Editing an antibody Fv against an AtuA-like ferredoxin-fold protein

This site on a bacterial AtuA-like ferredoxin-fold domain-containing protein mixes flexible, positively charged lysines with exposed strand backbone and small nonpolar patches. A binder has to compensate for the water it strips from the polar groups while fitting the surface between them. All structures and binding outcomes here are predicted from modelled interfaces, not measured.

Target sequence: MLKIKVTLGEIAYARSGDKGSSSNVGIIFINSQIFDWAVKNLTCDVVGNYFSKIALGGVERYLMENLNAINFILKDSLDGGGSESLLNDAQGKTHAQGLLKMKVTIPKEIISNEV

Starting Fv: VH: EVQLVESGGGLVQPGGSLRLSCAASGFTIRDFDMNWVRQAPGKGLEWVGEILSITNRGTTHYAESVKGRFTISRDDSKNSLYLQMNSLKTEDTAVYYCARDTDPAIHPNDPGAGENPWGQGTTVTVSS VL: DIVMTQTPLSLSVTPGQPASISCKSSQSLETKSGDTYLNWVLQKPGQSPQRLIYELSNRDSGVPDRFSGSGSGTDFTLKISRVEAEDVGVYYCMQDLEEPTFGQGTKLEIK

Backbone model:
Amino acid sequence: MLKIKVTLGEIAYARSGDKGSSSNVGIIFINSQIFDWAVKNLTCDVVGNYFSKIALGGVERYLMENLNAINFILKDSLDGGGSESLLNDAQGKTHAQGLLKMKVTIPKEIISNEV
Amino acid sequence: EVQLVESGGGLVQPGGSLRLSCAASGFTIRDFDMNWVRQAPGKGLEWVGEILSITNRGTTHYAESVKGRFTISRDDSKNSLYLQMNSLKTEDTAVYYCARDTDPAIHPNDPGAGENPWGQGTTVTVSS
Amino acid sequence: DIVMTQTPLSLSVTPGQPASISCKSSQSLETKSGDTYLNWVLQKPGQSPQRLIYELSNRDSGVPDRFSGSGSGTDFTLKISRVEAEDVGVYYCMQDLEEPTFGQGTKLEIK
């Protein structure tokens, strides 16, 4: 089986927001095959490890199967919504941009039909 | 300090088996893609196979020349990588290296992020 | 498999002079995001290989700035602006877009 290295931004798009002391990142995959791969591979542990310095309370996820999407909750991602969050937003960096830079290895056949 | 140390090489007859080990220190092996690369005497580098990080569920891939004969595994509790080599042929004679693949953008907190460490190698000689 | 082809296979350089090594891949190594998964590895005499450059043009920690990588698509170049005695060894290009494959190697020697 052939594999290929991609960023999540090549196979999905995402947006993020704050929710109290937590933040959320909604990520929508470009088709259902890639979404099915993501359900198996983008676990809370994987995303928690990737955001280990940000999601201090861990990561939860919620599947939106009819939208090919996953909503990740980065718990206690900022200490009470402090100045670091405001500085990141003021500089135009978001948790969604961070997630989309994650490099993953995916079976080549599930992306070969994409336009 | 990030280090990789290979062991288990030796002399073996064609058709025999060997198991190579790669002990990792200074990083958690499951978080990285790990590779075996070999170098036959007087020849260049040849990729043998890989085991991917937990991000990719530890999937393994092999060069066509070794597929079906070699198996890569990882023991997270011992922080070690293994290469099981079966049905060995004289053309498998080489120095075998384990290597960690890393991208600083993915692992910004890794103390070895600006390095792609290779072990010192272990020698496998397959001859009658 | 992606085939990597290096030229020249051997290079003899006077110290202080530049050196250039070419690498061609059988397929594009560039992704839609613009990342290029081409690396350069050096094996000094009697030593294990060490990576010099990852993702086309990024130097690993401790690699001198006289080493630079460039290219696009399927054509890549490693340049050494001023060769020093410590640069002797075999240079390999390697792709890790897919299952990794290496070029044949270029042996750099000092005249």
């Amino acid at each position: 089986m052939l594999k290929i290295k991609v960023t999540l931004g090549e196979i999905a798009y995402a947006r993020s927001g704050d929710k109290g002391s937590s933040s959320n990142v909604g990520i929508i995959f470009i088709n259902s095959q890639i979404f099915d791969w993501a359900v198996k591979n983008l676990t809370c542990d994987v995303v928690g490890n990737y955001f280990s310095k940000i999601a201090l309370g861990g990561v939860e996820r919620y599947l939106m199967e009819n939208l090919n999407a996953i909503n990740f909750i980065l718990k206690d991602s900022l200490d009470g919504g402090g100045s670091e969050s405001l500085l990141n937003d003021a500089q135009g960096k978001t948790h969604a941009q961070g997630l989309l830079k994650m490099k993953v290895t995916i079976p080549k056949e599930i992306i070969s039909n994409e336009v | 300090e990030v280090q990789l140390v290979e062991s288990g090489g030796g002399l073996v007859q064609p058709g025999g088996s060997l198991r190579l080990s790669c002990a990792a220190s200074g990083f958690t092996i499951r978080d990285f893609d790990m590779n075996w690369v070999r170098q036959a005497p007087g020849k260049g580098l040849e990729w043998v196979g890989e085991i991917l990080s937990i991000t990719n569920r530890g999937t393994t891939h092999y060069a066509e020349s070794v597929k079906g004969r070699f198996t890569i595994s990882r023991d997270d509790s011992k922080n070690s990588l293994y290469l099981q080599m079966n049905s060995l042929k004289t053309e498998d004679t080489a120095v075998y290296y384990c290597a960690r693949d890393t991208d600083p953008a993915i692992h910004p907190n890794d103390p070895g992020a600006g390095e792609n460490p290779w072990g010192q190698g272990t020698t496998v000689t397959v001859s009658s | 498999d992606i085939v990597m082809t290096q030229t020249p296979l051997s290079l003899s350089v006077t110290p202080g002079q530049p050196a250039s090594i070419s690498c061609k891949s059988s397929q594009s190594l560039e992704t839609k995001s613009g990342d290029t998964y081409l690396n350069w590895v050096l094996q000094k005499p009697g030593q294990s290989p060490q990576r010099l450059i990852y993702e086309l043009s990024n130097r690993d920690s401790g690699v001198p700035d006289r080493f630079s990588g460039s290219g696009s698509g399927t054509d890549f170049t490693l340049k050494i602006s001023r060769v020093e005695a410590e640069d002797v060894g075999v240079y390999y290009c390697m792709q890790d877009l897919e299952e990794p494959t290496f070029g044949q190697g270029t042996k750099l020697e000092i005249k």

Numbering runs sequentially along each chain, without an antibody scheme. At the start, CDR-L3 lies along the target's N-terminal strand, CDR-H2 reaches target Asn41, Val46 and Thr105, and CDR-H3 meets target Lys5, Lys53 and Lys103. Each candidate is built on the template, the best design so far.

The first candidate carries VL D96E in CDR-L3, where Asp96 holds target Lys5 through a salt bridge and a backbone hydrogen bond. Predicted affinity is about the same, and the template stays. Glu96 keeps the hydrogen bond but loses the bridge, and the pose shifts. New contacts, including a salt bridge from VH Asp33 to target Lys3, may offset the losses.

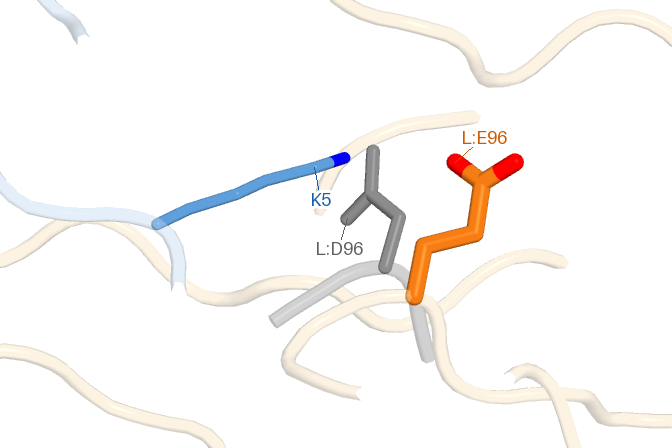
VL D96E is shown with the old side chain in gray, the new one in orange and target Lys5 in blue. Dashes in these pictures mark polar contacts in a single prediction; some don't hold up in repeat predictions, and the text doesn't count them.

Next door, VL L97V shortens a leucine that rests against target Ile4 and pairs its backbone with that of Lys5. Computed binding goes down, so Leu97 stays. No reliable pose emerges; the shorter, beta-branched valine may reach Ile4 poorly.

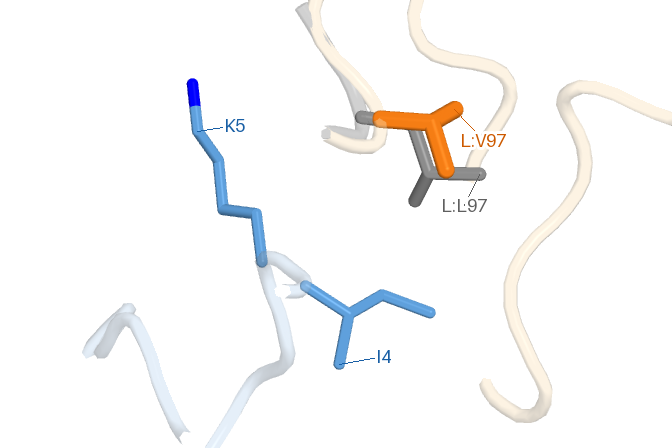
VL L97V is laid onto the template's pose beside target Ile4 and Lys5.

VH I54V trims a CDR-H2 residue that only grazes target Val46. The candidate scores level with the template and is not adopted. Val54 has no persistent target contact, suggesting that the missing methyl group contributes little.

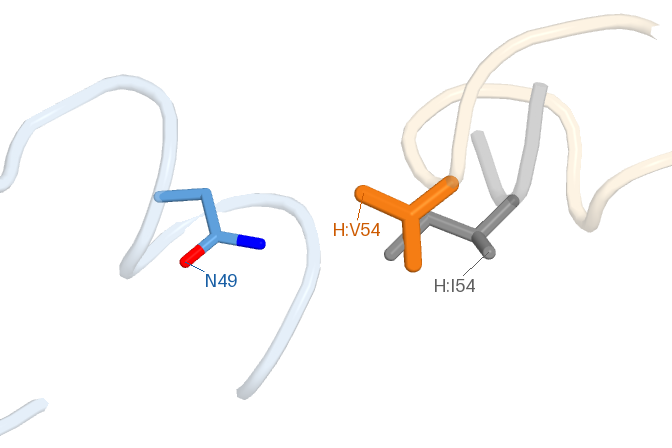
VH I54V appears with target Asn49.

VL K32Y + E99L alters two loops. Lys32 in CDR-L1 brushes target Glu10, Glu114 and Val115, while Glu99 in CDR-L3 lies against target Leu2 and Lys3 and hydrogen-bonds to the Lys3 backbone. Predicted affinity is lower, and both edits are dropped. The complex cannot be placed with confidence. Losing the polar contact of Glu99 could matter, but either edit may be responsible.

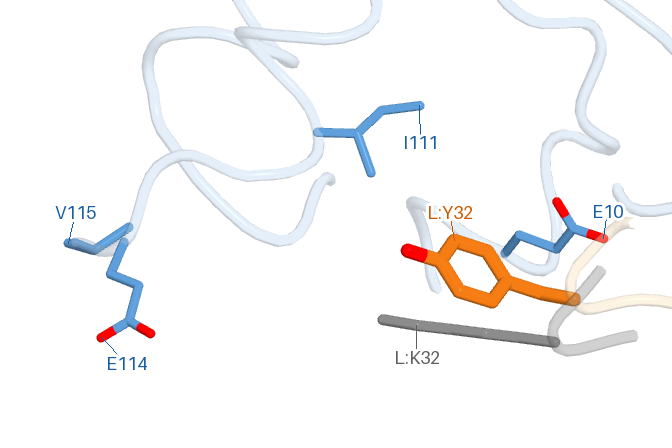
VL K32Y is drawn with target Glu10, Ile111, Glu114 and Val115.

In CDR-H2, VH T55Q replaces a threonine that sits against target Val46. Computed binding is essentially unchanged, and Thr55 remains. Gln55 also contacts Val46, so either neutral side chain seems able to cover this spot.

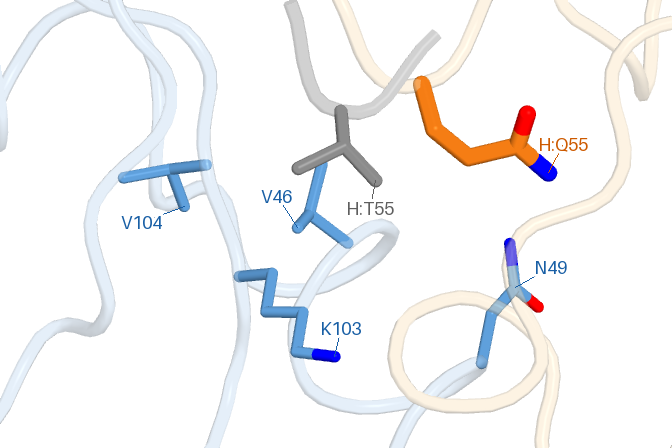
VH T55Q is seen among target Val46, Asn49, Lys103 and Val104.

VH N56Y changes the neighboring asparagine, which touches target Thr105 and hydrogen-bonds to its backbone. The edit is expected to enhance affinity, and this candidate becomes the template. Tyr56 preserves both interactions and adds packing against target Trp37 and Asn41, although VH Ile106 loses its contact with target Lys103. A larger, less polar side chain may suit this partly nonpolar surface.

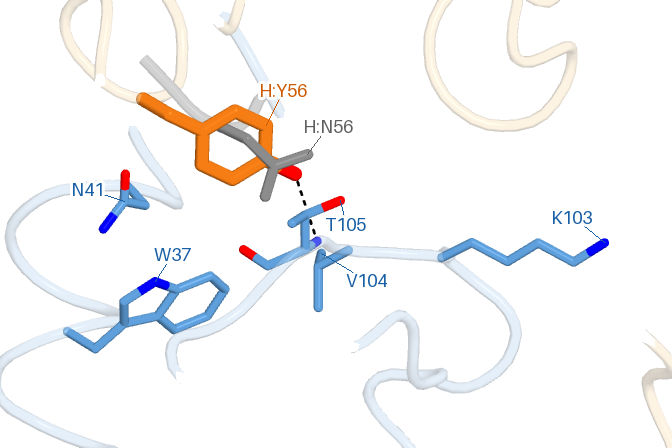
VH N56Y is shown with target Trp37, Asn41, Lys103, Val104 and Thr105.

VL E98A removes a CDR-L3 glutamate that lies along target Lys108 and forms a salt bridge with it. Predicted affinity is far lower, and Glu98 is retained. The candidate has no dependable pose, plausibly because alanine supplies neither the charge nor the reach to hold that lysine.

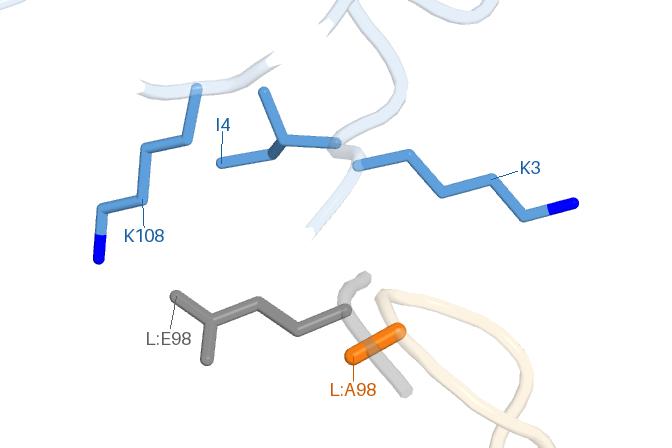
VL E98A appears beside target Lys3, Ile4 and Lys108.

Back in CDR-H2, VH R57Q replaces an arginine that now leans on target Lys40 and hydrogen-bonds to its backbone. This candidate scores far below the template and is set aside. Its binding geometry is uncertain, but glutamine is shorter and has fewer hydrogen-bond donors, so it may fail to engage that backbone.

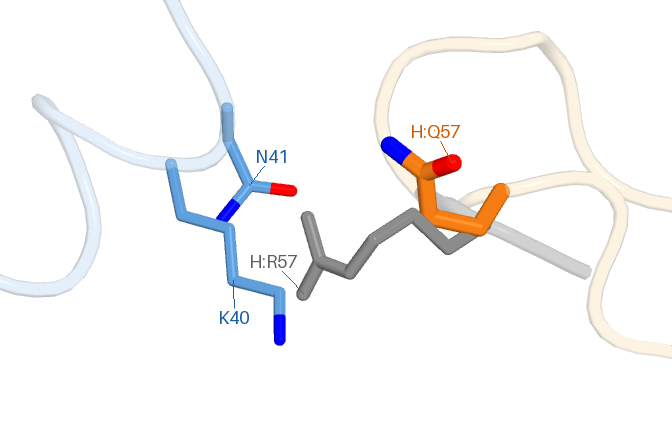
VH R57Q is drawn with target Lys40 and Asn41.

VH H107N + VL E98A combines an edit at a CDR-H3 histidine that has no stable target contact with removal of the glutamate paired to target Lys108. Computed binding falls steeply, and neither edit is kept. There is no convincing pose. E98A alone produces a large drop, so this says little about H107N.

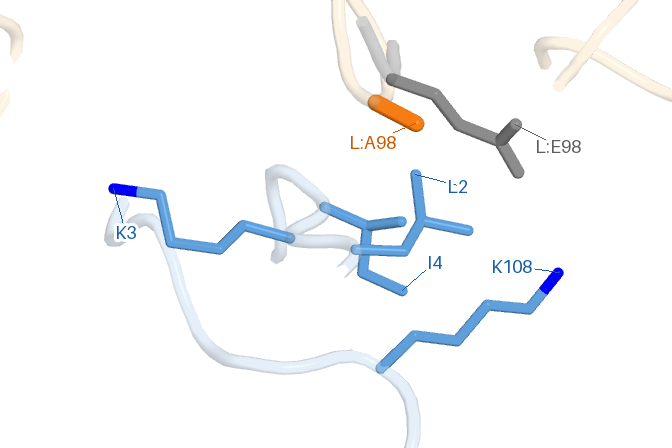
VL E98A is shown near target Leu2, Lys3, Ile4 and Lys108.

VL D35R reverses a charge in CDR-L1, where Asp35 lightly touches target Thr7 and Lys103 in the current template. The edit is expected to reduce affinity greatly, so Asp35 stays. With no trustworthy pose, the cause can only be inferred: a bulky cation near Lys103 could bring both crowding and repulsion.

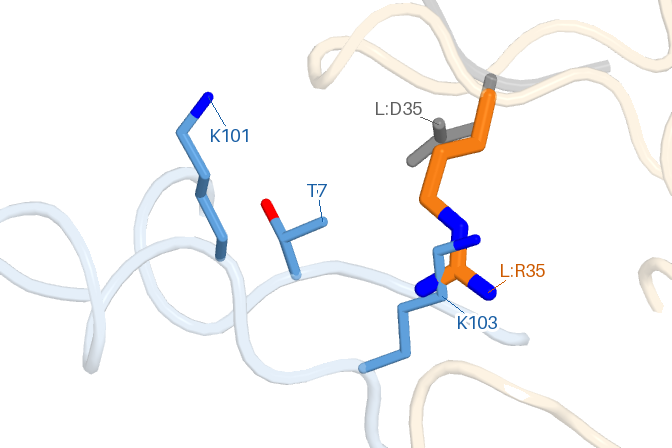
VL D35R is overlaid on the template's pose with target Thr7, Lys101 and Lys103.

VH Y56L exchanges the tyrosine that contacts target Trp37, Asn41 and Thr105 and bonds to the Thr105 backbone. Predicted affinity hardly moves, and the template keeps Tyr56. Leu56 merely skims Asn41; meanwhile VL Tyr37 gains packing against target Lys103, and VH Arg57 loses its packing against target Lys40. The contacts do not readily explain the tie, which suggests that tyrosine's particular interactions are dispensable.

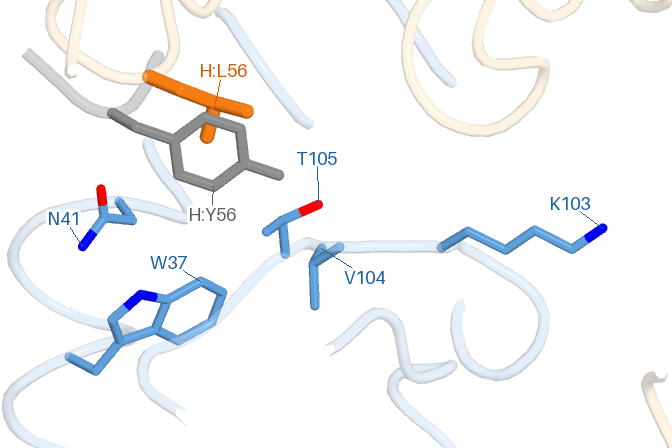
VH Y56L is seen with target Trp37, Asn41, Lys103, Val104 and Thr105.

VH D101E lengthens an acid in CDR-H3. Asp101 forms a salt bridge with target Lys5 in the starting model but scarcely reaches it in the current template. Computed binding goes up, making this the new template. Glu101 forms the bridge, and VL Tyr37 picks up contact with target Lys103. The extra methylene probably brings the carboxylate within comfortable range of Lys5.

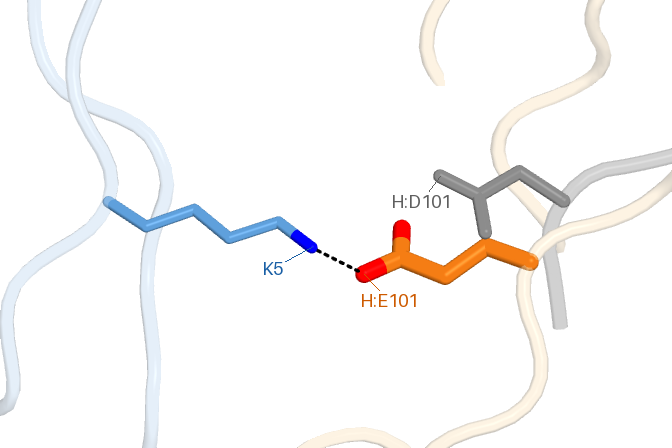
VH D101E appears with target Lys5.

VH A105P + VL E99P puts a proline into each CDR3. VH Ala105 rests on target Lys103, and VL Glu99 hydrogen-bonds to the backbone of target Lys3. The pair scores far below the template and is discarded. No pose is well defined. Proline restricts the backbone and removes its amide hydrogen, which could disturb either loop.

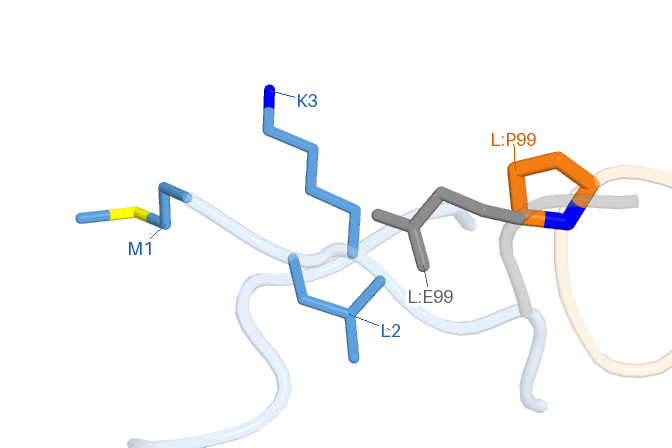
VL E99P is drawn beside target Met1, Leu2 and Lys3.

VH I106L + H107N edits adjacent CDR-H3 residues: Ile106, which again contacts target Lys103 in this template, and His107, which has no lasting partner on the target. Predicted affinity is higher, and both edits enter the template. Leu106 lies against target Asn49 and makes a backbone hydrogen bond to it, while Asn107 just brushes that residue. VH Pro104 gains packing against target Lys103 as VH Ala105 and VL Tyr37 lose theirs. VH Leu52 meets target Thr105, and VH Asn109 gives up a hydrogen bond to target Ser52. The loop seems to settle more favorably, though neither edit can be credited alone.

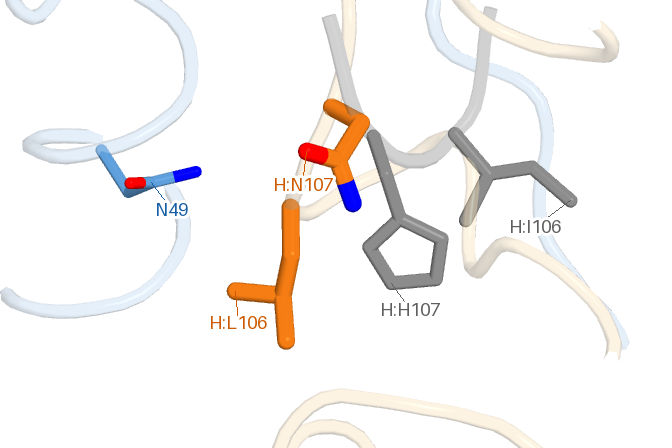
VH I106L + H107N is shown at target Asn49, with the previous binder laid onto the new pose.

VH T55E introduces a charge where Thr55 meets target Val46. Computed binding drops sharply, and the template is unchanged. The candidate lacks a reliable pose. Because the similarly sized glutamine is tolerated in an earlier template, the likely cost is desolvating a carboxylate against a nonpolar side chain.

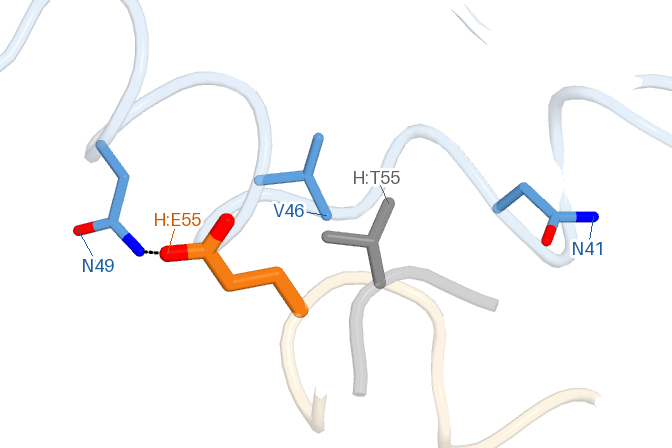
VH T55E appears among target Asn41, Val46 and Asn49.

VH T55Q + L106I changes the threonine on target Val46 together with the leucine that packs and hydrogen-bonds at target Asn49. Predicted affinity is much lower, so both edits are left behind. No pose can be assigned confidently. The earlier tolerance of T55Q casts suspicion on beta-branched Ile106, but the template has changed since then, and either edit or their combination could be the cause.

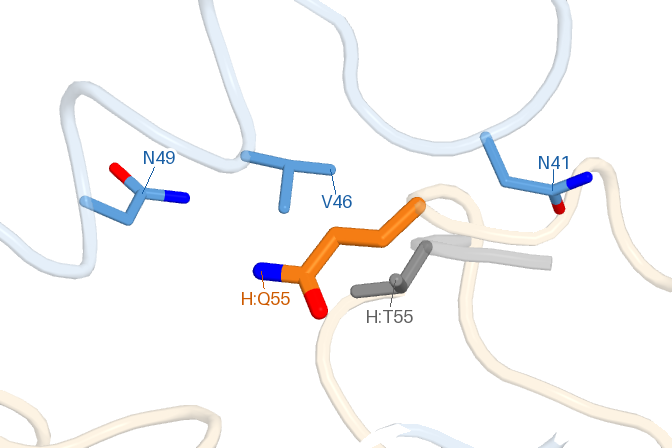
VH T55Q is drawn with target Asn41, Val46 and Asn49.

VH R57S + P108F alters both CDR-H2 and CDR-H3. Arg57 lies against target Lys40 and hydrogen-bonds to its backbone and to Asn41, while Pro108 sits on target Tyr50. The pair is expected to reduce affinity greatly and is not carried forward. The pose is unresolved. Serine probably cannot span the arginine's contacts, consistent with R57Q, and phenylalanine may also crowd or reshape CDR-H3.

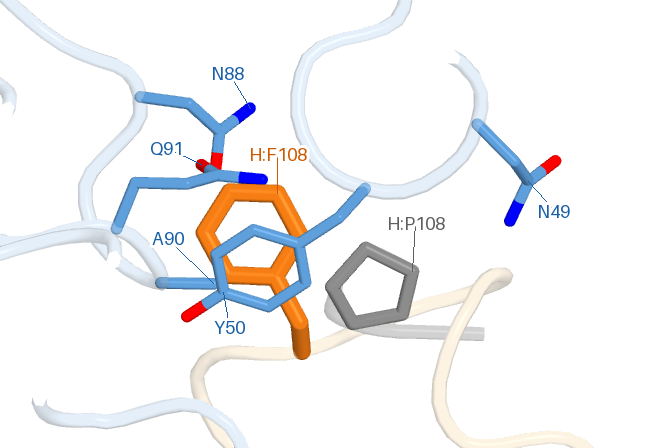
VH P108F is laid onto the template's pose near target Asn49, Tyr50, Asn88, Ala90 and Gln91.

The best design overall carries VH N56Y + D101E + I106L + H107N, with VL unchanged. Its predicted affinity is far higher than that of the start, and its interface is modelled with moderate confidence.

Final Fv: VH: EVQLVESGGGLVQPGGSLRLSCAASGFTIRDFDMNWVRQAPGKGLEWVGEILSITYRGTTHYAESVKGRFTISRDDSKNSLYLQMNSLKTEDTAVYYCARETDPALNPNDPGAGENPWGQGTTVTVSS VL: DIVMTQTPLSLSVTPGQPASISCKSSQSLETKSGDTYLNWVLQKPGQSPQRLIYELSNRDSGVPDRFSGSGSGTDFTLKISRVEAEDVGVYYCMQDLEEPTFGQGTKLEIK

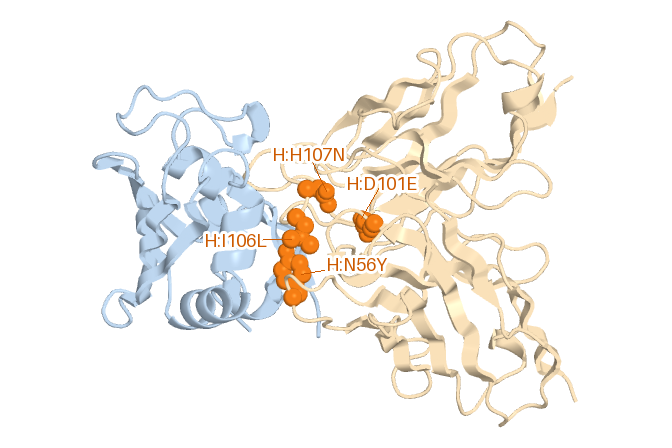
The final complex has the target in pale blue and the binder in pale orange, with side chains that differ from the start as orange spheres.

Against this target, the predictions favor acids that reach the lysines: VH Glu50 for target Lys3, VH Glu101 and VL Asp96 for Lys5, VL Glu55 for Lys103, and VL Glu98 for Lys108. Single edits support Glu98 and Glu101 most directly, whereas the roles of Glu50 and Glu55 rest on modelled contacts alone. CDR-L3 is best kept hydrogen-bonded along the target's N-terminal strand, with VL Leu97 against target Ile4 and VL Glu99 at the Lys3 backbone.

Toward the helices, the predictions favor a neutral residue at VH 55, tyrosine or leucine at VH 56, and the long donor side chain of VH Arg57. They also favor VH Leu106 with Asn107 near target Asn49, in a loop that rests VH Pro108 on target Tyr50. They argue against shortening VL Leu97, VL Glu98 or VH Arg57, placing an acid against target Val46, or putting arginine at VL 35. Adding prolines at VH 105 and VL 99 together is also disfavored, although their separate costs are unknown.